# Covering the aromatic face of a J domain, one mutation at a time

The surface at stake is a greasy, aromatic one. The target is a J domain-containing protein, from a family best known for partnering Hsp70 chaperones. The binder covers its N-terminal tail and the helix that follows, where tyrosine and phenylalanine side chains cluster, and reaches the start of the next helix. Charged residues sit around this patch. The binder is a minibinder of 83 residues, built from four helices.

Every structure and every outcome here is computed: the effects come from a structure prediction model's view of the interface, and no experiment has tested them.

Target sequence: MNDYFKDEISKYIFYLVELKGKLQLDFLGVNITHYSNKKVAERWYKEIVKLIHPDKCNHPKATEAMQALEKLYSGMK

Starting binder sequence: MSERMREFLLEFIEENYKKPSVNAAIGLFMYLDDGYSLDEAREKIKEEAKKKPHGKKDFKEVEKVIKVLKKIEKEDKLKKLNQ

The two are predicted to dock like this:
Amino acid sequence: MNDYFKDEISKYIFYLVELKGKLQLDFLGVNITHYSNKKVAERWYKEIVKLIHPDKCNHPKATEAMQALEKLYSGMK
Amino acid sequence: MSERMREFLLEFIEENYKKPSVNAAIGLFMYLDDGYSLDEAREKIKEEAKKKPHGKKDFKEVEKVIKVLKKIEKEDKLKKLNQ
């Protein structure tokens, strides 16, 4: 992974807030197994929540990123 | 950064997502979104590029984007003054 980012939290927030569609999913590491295996989807979701949840970070877009994450995860359940 | 600058930079990222330089463009976006000036963000990306094997190539690609962003920024400032 190239390290032009300030930190990993900012990276995921960028992916969730600023990207859309297939590109967003590719950067987030989402593939067909997230839609066919609920354990894969839940593990993926929990790992990202650990980084970006507003209780854990002070990023001004953390809430917006969480909303985007929840929307993506809802399509995997 | 202005909405026009944001749209251009995101379009560049979308068109070049398979190239190694895309991570440098994303880094540029993050610095600008944090409130750094274009010159400040440029220097931060340049400094990070010095640490990487492909950094010179990455920075050269990002410089092309920065030149366009500087033009957009000047145009947006002129429009704002005329309102």

On the target, Y4, F5, F14 and F27 form the greasy center, with L23 beside them. E18, K6 and K61 add charge. On the starting binder, helix 1 brings R6, L10 and E14, and Y17 follows in a loop. Helix 2 lays I26, F29 and M30 over the aromatic center, while D33 and D34 form salt bridges with the target's K61 and K6. Helix 3, K52 and D58 surround the target's Y4. Each trial below changes the template, meaning the best design so far.

Trial 1. The mutations are I13L + A24I + M30A. If the binder takes on all three, its engagement with the target will likely be impaired, so the template stays as it is. In the template, M30 on helix 2 touches the target's F5, S10, K11 and F14, A24 rests on Y4, and I13 only grazes F14. With the changes, the model finds no binding arrangement it trusts, so no new contacts can be read. Alanine at 30 gives up most of a long, greasy side chain, which may contribute, but the trial can't separate the three.

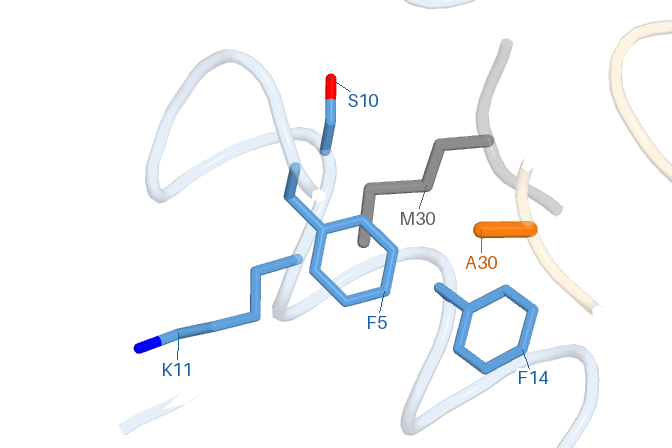
M30A on binder helix 2, with the old side chain in gray, the new one in orange, and target residues F5, S10, K11 and F14 in blue. The close-ups each come from a single predicted structure, whose polar contacts are dashed; the text counts only contacts that most of the models share.

Trial 2. The mutation is I26→V. Per the model, I26→V probably lowers affinity for the target, and the template is kept. I26 sits on helix 2 against three target phenylalanines, F5, F14 and F27. Valine is also greasy but slightly smaller, so it probably fills this aromatic pocket less well. The model offers no reliable pose to check that against.

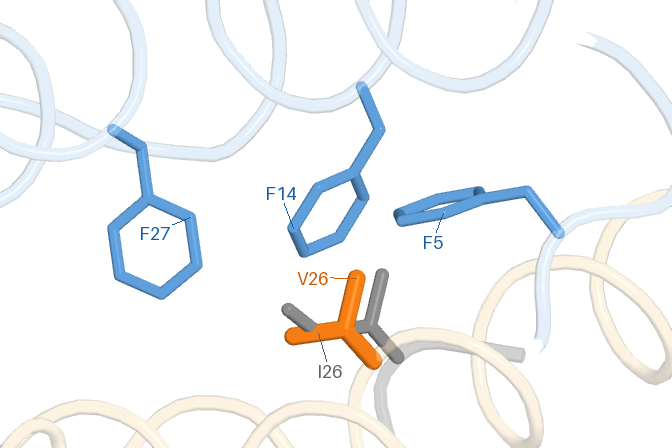
I26V on binder helix 2, with target residues F5, F14 and F27.

Trial 3. The mutation is E14→M. Upon E14→M, the complex with the target is predicted to form less readily, and the template carries on unchanged. E14, on helix 1, lies against the target's L23. Methionine should suit a leucine at least as well, so that contact doesn't explain the result. The swap also removes a negative charge, which may matter, but without a dependable pose the cause stays open.

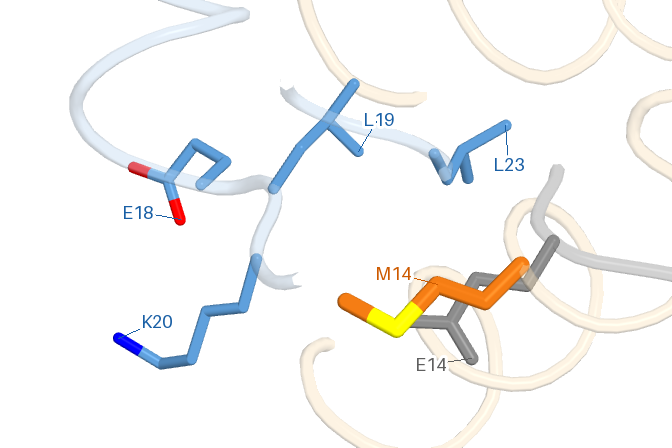
E14M on binder helix 1, with target residues E18, L19, K20 and L23.

Trial 4. The mutation is F29→Y. If the binder takes on this tyrosine, its engagement with the target will likely be impaired, and F29 stays. From helix 2, F29 contacts the target's F14 and E18. Tyrosine keeps the ring but adds a polar hydroxyl, which may be unwelcome beside F14. The model doesn't settle on a pose for the variant.

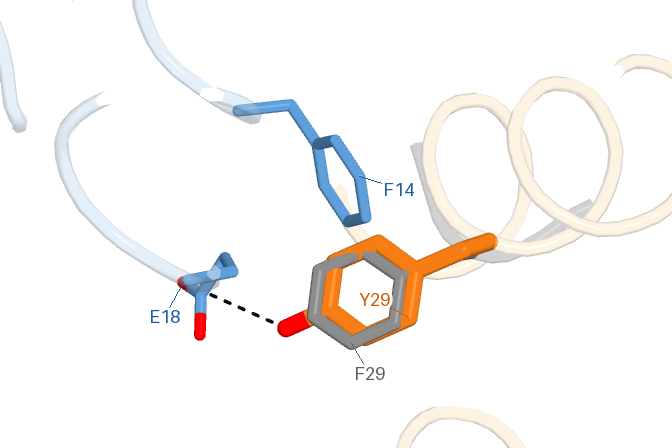
F29Y on binder helix 2, with target residues F14 and E18.

Trial 5. The mutation is Y17→F, the reverse kind of change. Per the model, Y17→F probably lowers affinity for the target, so the template keeps its tyrosine. Y17 sits in the loop after helix 1 and covers the target's L23 and F27. Both are greasy partners that phenylalanine could also satisfy, so the listed contacts don't account for the loss. All that disappears is the hydroxyl, which suggests it has some value here.

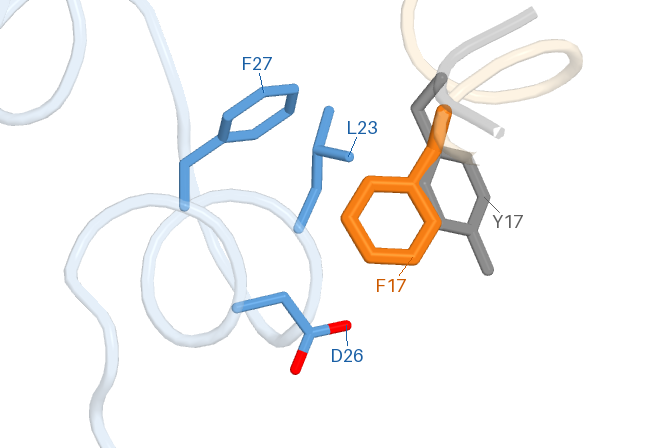
Y17F in the loop after binder helix 1, with target residues L23, D26 and F27.

Trial 6. The mutation is R6→N. Upon R6→N, the complex with the target is expected to form less readily, and the arginine remains in the template. R6, on helix 1, makes a salt bridge with the target's E18, although the target's K61, also positive, is close by. Asparagine is neutral and shorter, so it cannot form that salt bridge. Its loss probably outweighs any relief from the repulsion.

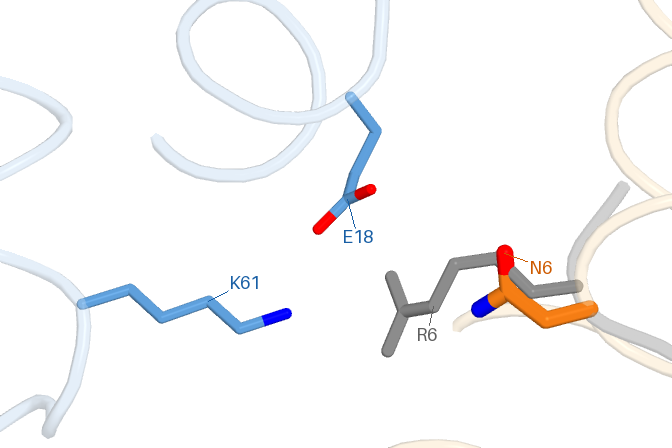
R6N on binder helix 1, with target residues E18 and K61.

Trial 7. The mutation is E48→K, which reverses a charge on helix 3. If the binder takes on E48→K, its engagement with the target will likely be enhanced, and K48 joins the template. Both side chains rest on the target's Y4. Elsewhere, M30 lets go of F14, and K52 no longer hydrogen-bonds to the backbone of D3, so the contact list alone doesn't show why the variant does better. A positive charge may simply be more welcome near the acidic D3, Y4's neighbor in the chain.

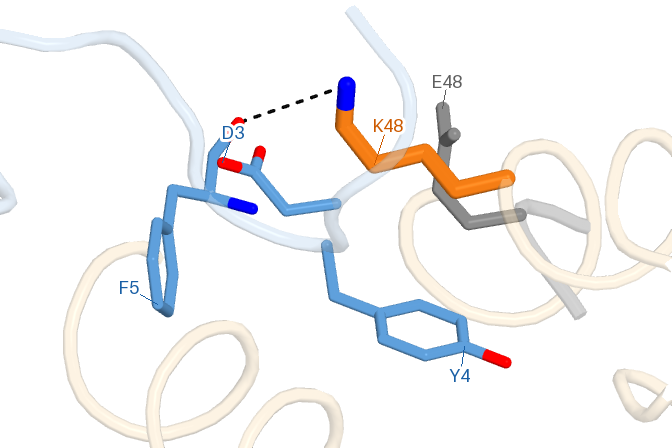
E48K on binder helix 3, with target residues D3, Y4 and F5.

Trial 8. The mutations are P20→L + I26→M + K52→R. Per the model, the trio probably boosts affinity for the target by a large margin, and all three enter the template. L20, like P20 before it, has no steady contact with the target. M26 still covers F5, F14 and F27. R52 keeps its hold on Y4 and now hydrogen-bonds to the backbone of M1 and D3, where K52 reached only that of N2. Some minor contacts from I13, N23 and M30 fall away. Methionine's longer, flexible side chain may suit the phenylalanines, but this trial can't say which mutation matters most.

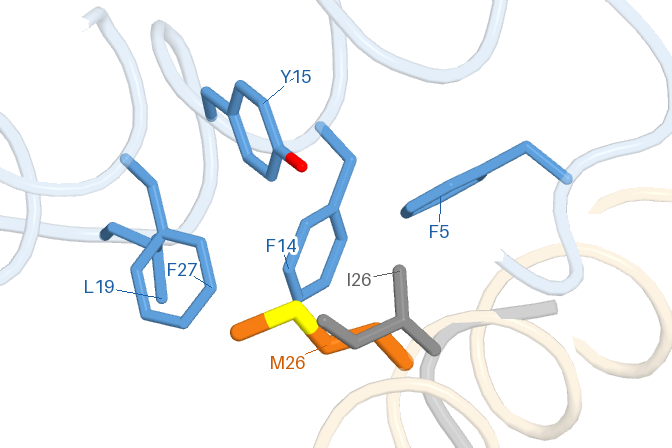
I26M on binder helix 2, with target residues F5, F14, Y15, L19 and F27.

Trial 9. The mutations are N23→L + M26→V + R52→E. Upon this combination, the complex with the target is predicted to form far less readily, and the template is retained. N23 lightly touches D3, Y4 and F27, M26 covers the phenylalanines, and R52 holds the target's N-terminal tail. No trustworthy pose emerges for the variant. Glutamate at 52 puts a negative charge near the target's D3, a plausible problem, but the three effects are mixed.

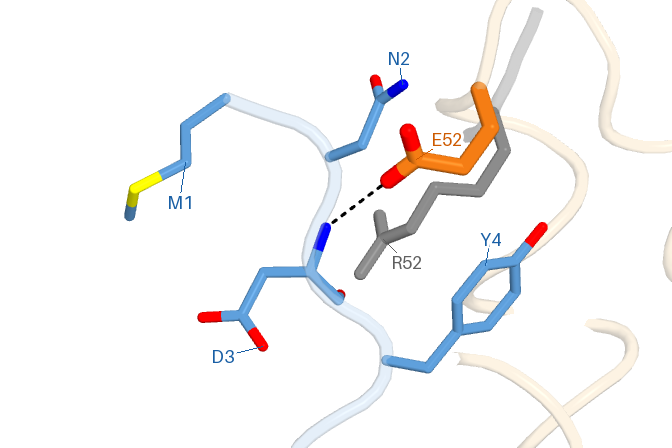
R52E in the loop before binder helix 4, with target residues M1, N2, D3 and Y4.

Trial 10. The mutations are L10→A + G55→P + D58→A. If the binder takes on all three, its engagement with the target will likely be severely impaired, so none is kept. A10 loses L10's contact with F14. P55 loses a faint touch on Y4, and A58 keeps only a light one, without D58's hydrogen bond. New contacts from N23, K48 and R52 evidently don't compensate. The common thread is probably lost side-chain reach, though the shares can't be divided.

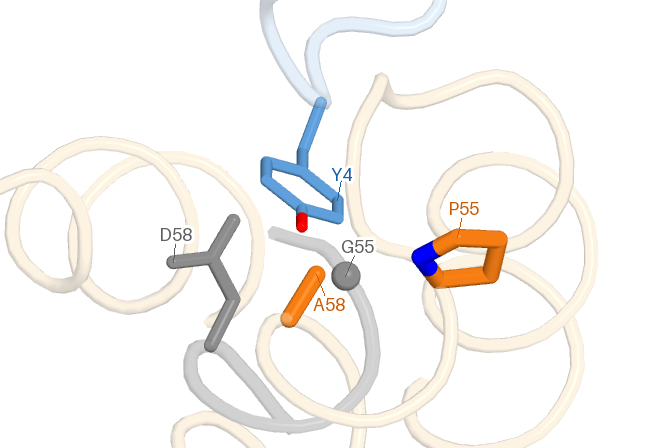
G55P and D58A on binder helix 4, with target residue Y4.

Trial 11. The mutation is M26→V, this time alone. Per the model, M26→V probably lowers affinity for the target by a wide margin, and M26 stays. The template's methionine spans F5, F14 and F27; for valine, the model gives no pose worth reading. As with the earlier I26→V, the smaller side chain probably leaves the aromatic pocket underfilled.

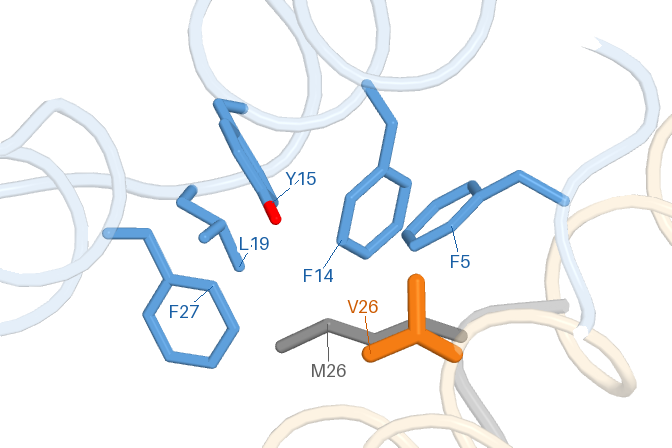
M26V on binder helix 2, with target residues F5, F14, Y15, L19 and F27.

Trial 12. The mutation is G27→Q. Upon G27→Q, the complex with the target is expected to form much less readily, and the glycine is kept. G27, on helix 2, only just touches Y4. Glutamine is far bulkier, and there may be no room for it so close to the target. The model commits to no pose that would show this.

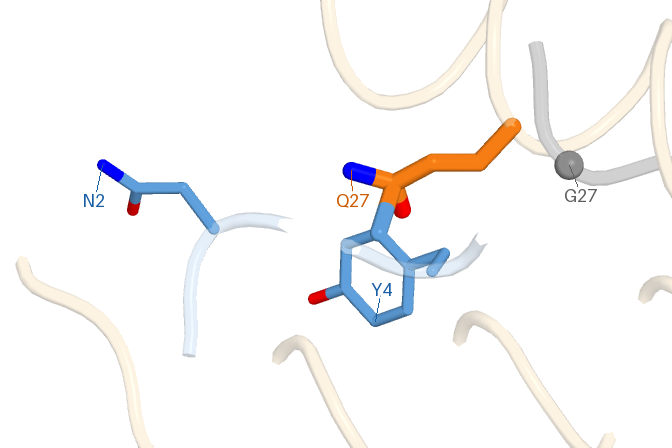
G27Q on binder helix 2, with target residues N2 and Y4.

Trial 13. The mutation is A25→P. If the binder takes on A25→P, its engagement with the target will likely be enhanced, and P25 becomes part of the template. Neither residue touches the target steadily, so any benefit must be indirect. Around it, V22 gains contact with F27, N23 with Y4, and M26 with Y15. Proline is rigid, and near the start of helix 2 it may steady these neighbors.

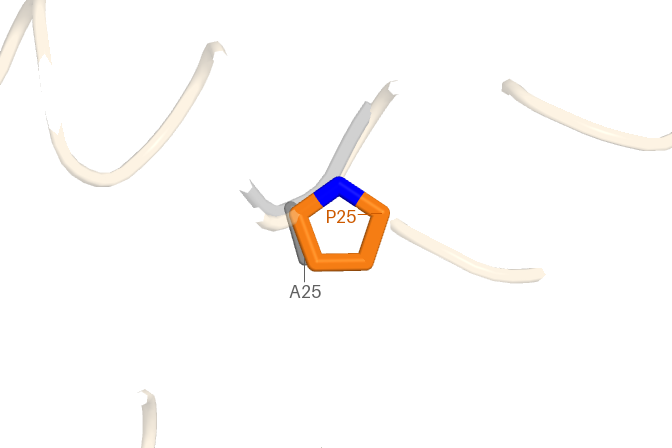
A25P near the start of binder helix 2, with no target residue close enough to be drawn.

Trial 14. The mutation is M26→I. Per the model, M26→I probably lowers affinity for the target substantially, so the methionine remains. I26 still meets F5, F14 and F27 but misses Y15. N23 also loses its hydrogen bond to the backbone of N2, and A49 its contact with Y4. Y17 gains a hydrogen bond to D26, and K48 one to the backbone of D3, yet these don't rescue the variant. Isoleucine's shorter reach is the likely weakness.

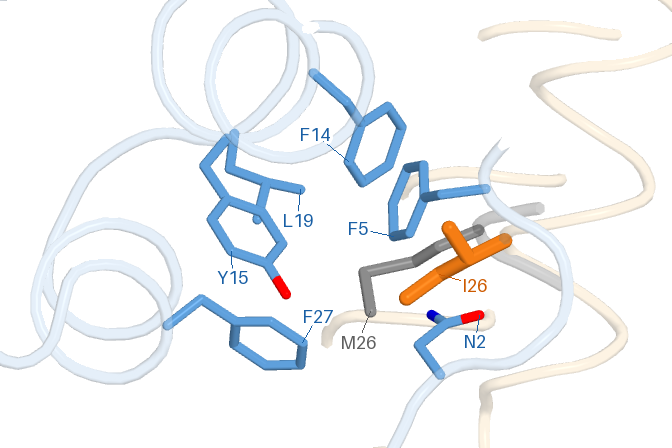
M26I on binder helix 2, with target residues N2, F5, F14, Y15, L19 and F27.

Trial 15. The mutations are L10→G + R52→L + P53→A. Upon these three, the complex with the target is predicted to form far less readily, and the template stands. G10 has no side chain to meet F14. L52 still touches N2 and Y4 but loses R52's hydrogen bonds to the backbone of M1 and D3, which a greasy side chain cannot make. A53 drops a faint touch on N2. Which loss weighs most is unresolved.

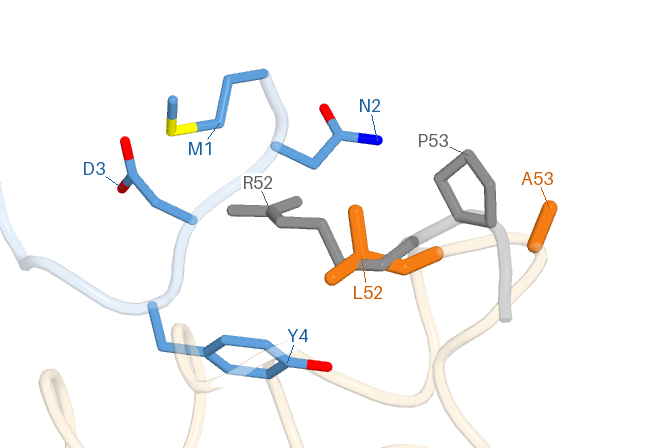
R52L and P53A in the loop before binder helix 4, with target residues M1, N2, D3 and Y4.

Trial 16. The mutations are I13→Q + Y17→H + D58→E. If the binder takes on this set, its engagement with the target will likely be severely impaired, and the template is left alone. Q13 gains hydrogen bonds to the backbone of E18 and K20. E58 keeps D58's contact and hydrogen bond with Y4. H17, however, leaves L23 and F27 for K22, and L10 loses F14. Trading a large aromatic for a smaller, more polar ring may be part of the problem, but the trial doesn't isolate it.

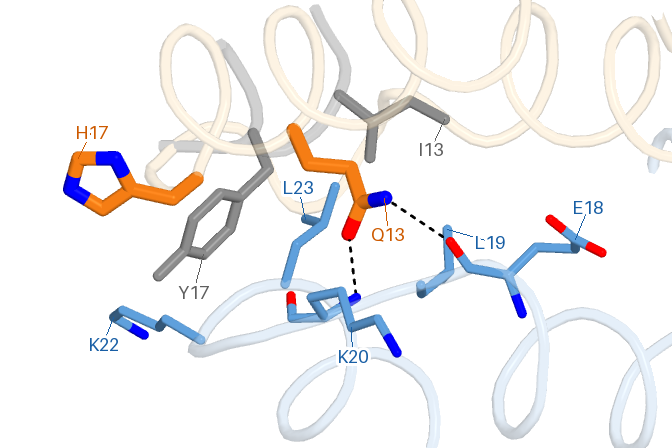
I13Q and Y17H, with the old binder laid onto the new pose, and target residues E18, L19, K20, K22 and L23.

Trial 17. The mutation is P53→L. Per the model, P53→L probably does not alter affinity for the target, and the template keeps its proline. P53 only brushes N2, and L53 has no steady contact at all. With so little at stake in either case, a neutral result is unsurprising.

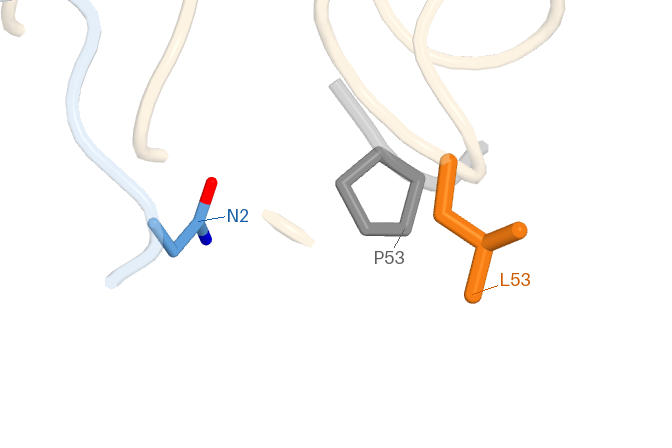
P53L in the loop before binder helix 4, with target residue N2.

The best design is therefore the template from trial 13, which carries P20→L, A25→P, I26→M, E48→K and K52→R. It is predicted to engage the target far better than the starting design.

Final binder sequence: MSERMREFLLEFIEENYKKLSVNAPMGLFMYLDDGYSLDEAREKIKEKAKKRPHGKKDFKEVEKVIKVLKKIEKEDKLKKLNQ

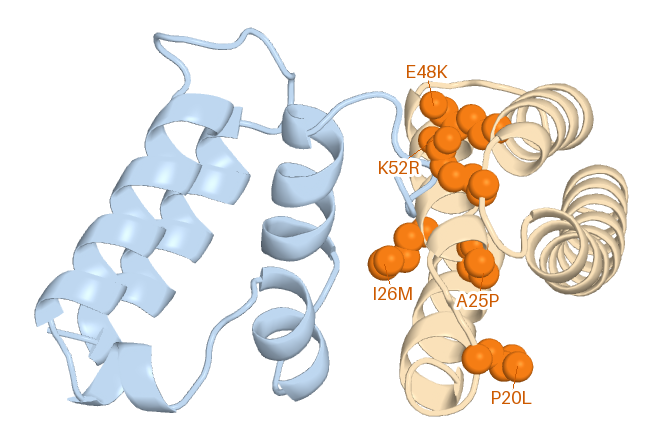
The whole final complex, with the target in pale blue, the binder in pale orange, and side chains that differ from the start as orange spheres.

What does this target want from a binder? Above all, the predictions favor a long, flexible, greasy side chain at position 26, facing F5, F14, Y15 and F27. Methionine does best there, and isoleucine and valine each fall well short when swapped in alone. Nearby, F29 should stay purely greasy and Y17 should keep its hydroxyl. Leucine at 10 looks useful against F14, though its replacements were only tried in company.

Around that center, charge matters. R6 is favored opposite E18, and lysine beats glutamate at 48, beside Y4. Arginine at 52 looks well suited to the backbone of the N-terminal tail, while glutamate and leucine there appeared only in losing combinations. E14 is also worth keeping, for reasons the contacts leave unclear.

Finally, the predictions advise against bulk at G27 and favor proline at 25, a reminder that a residue can matter without touching the target. Position 53 seems more forgiving, at least toward leucine.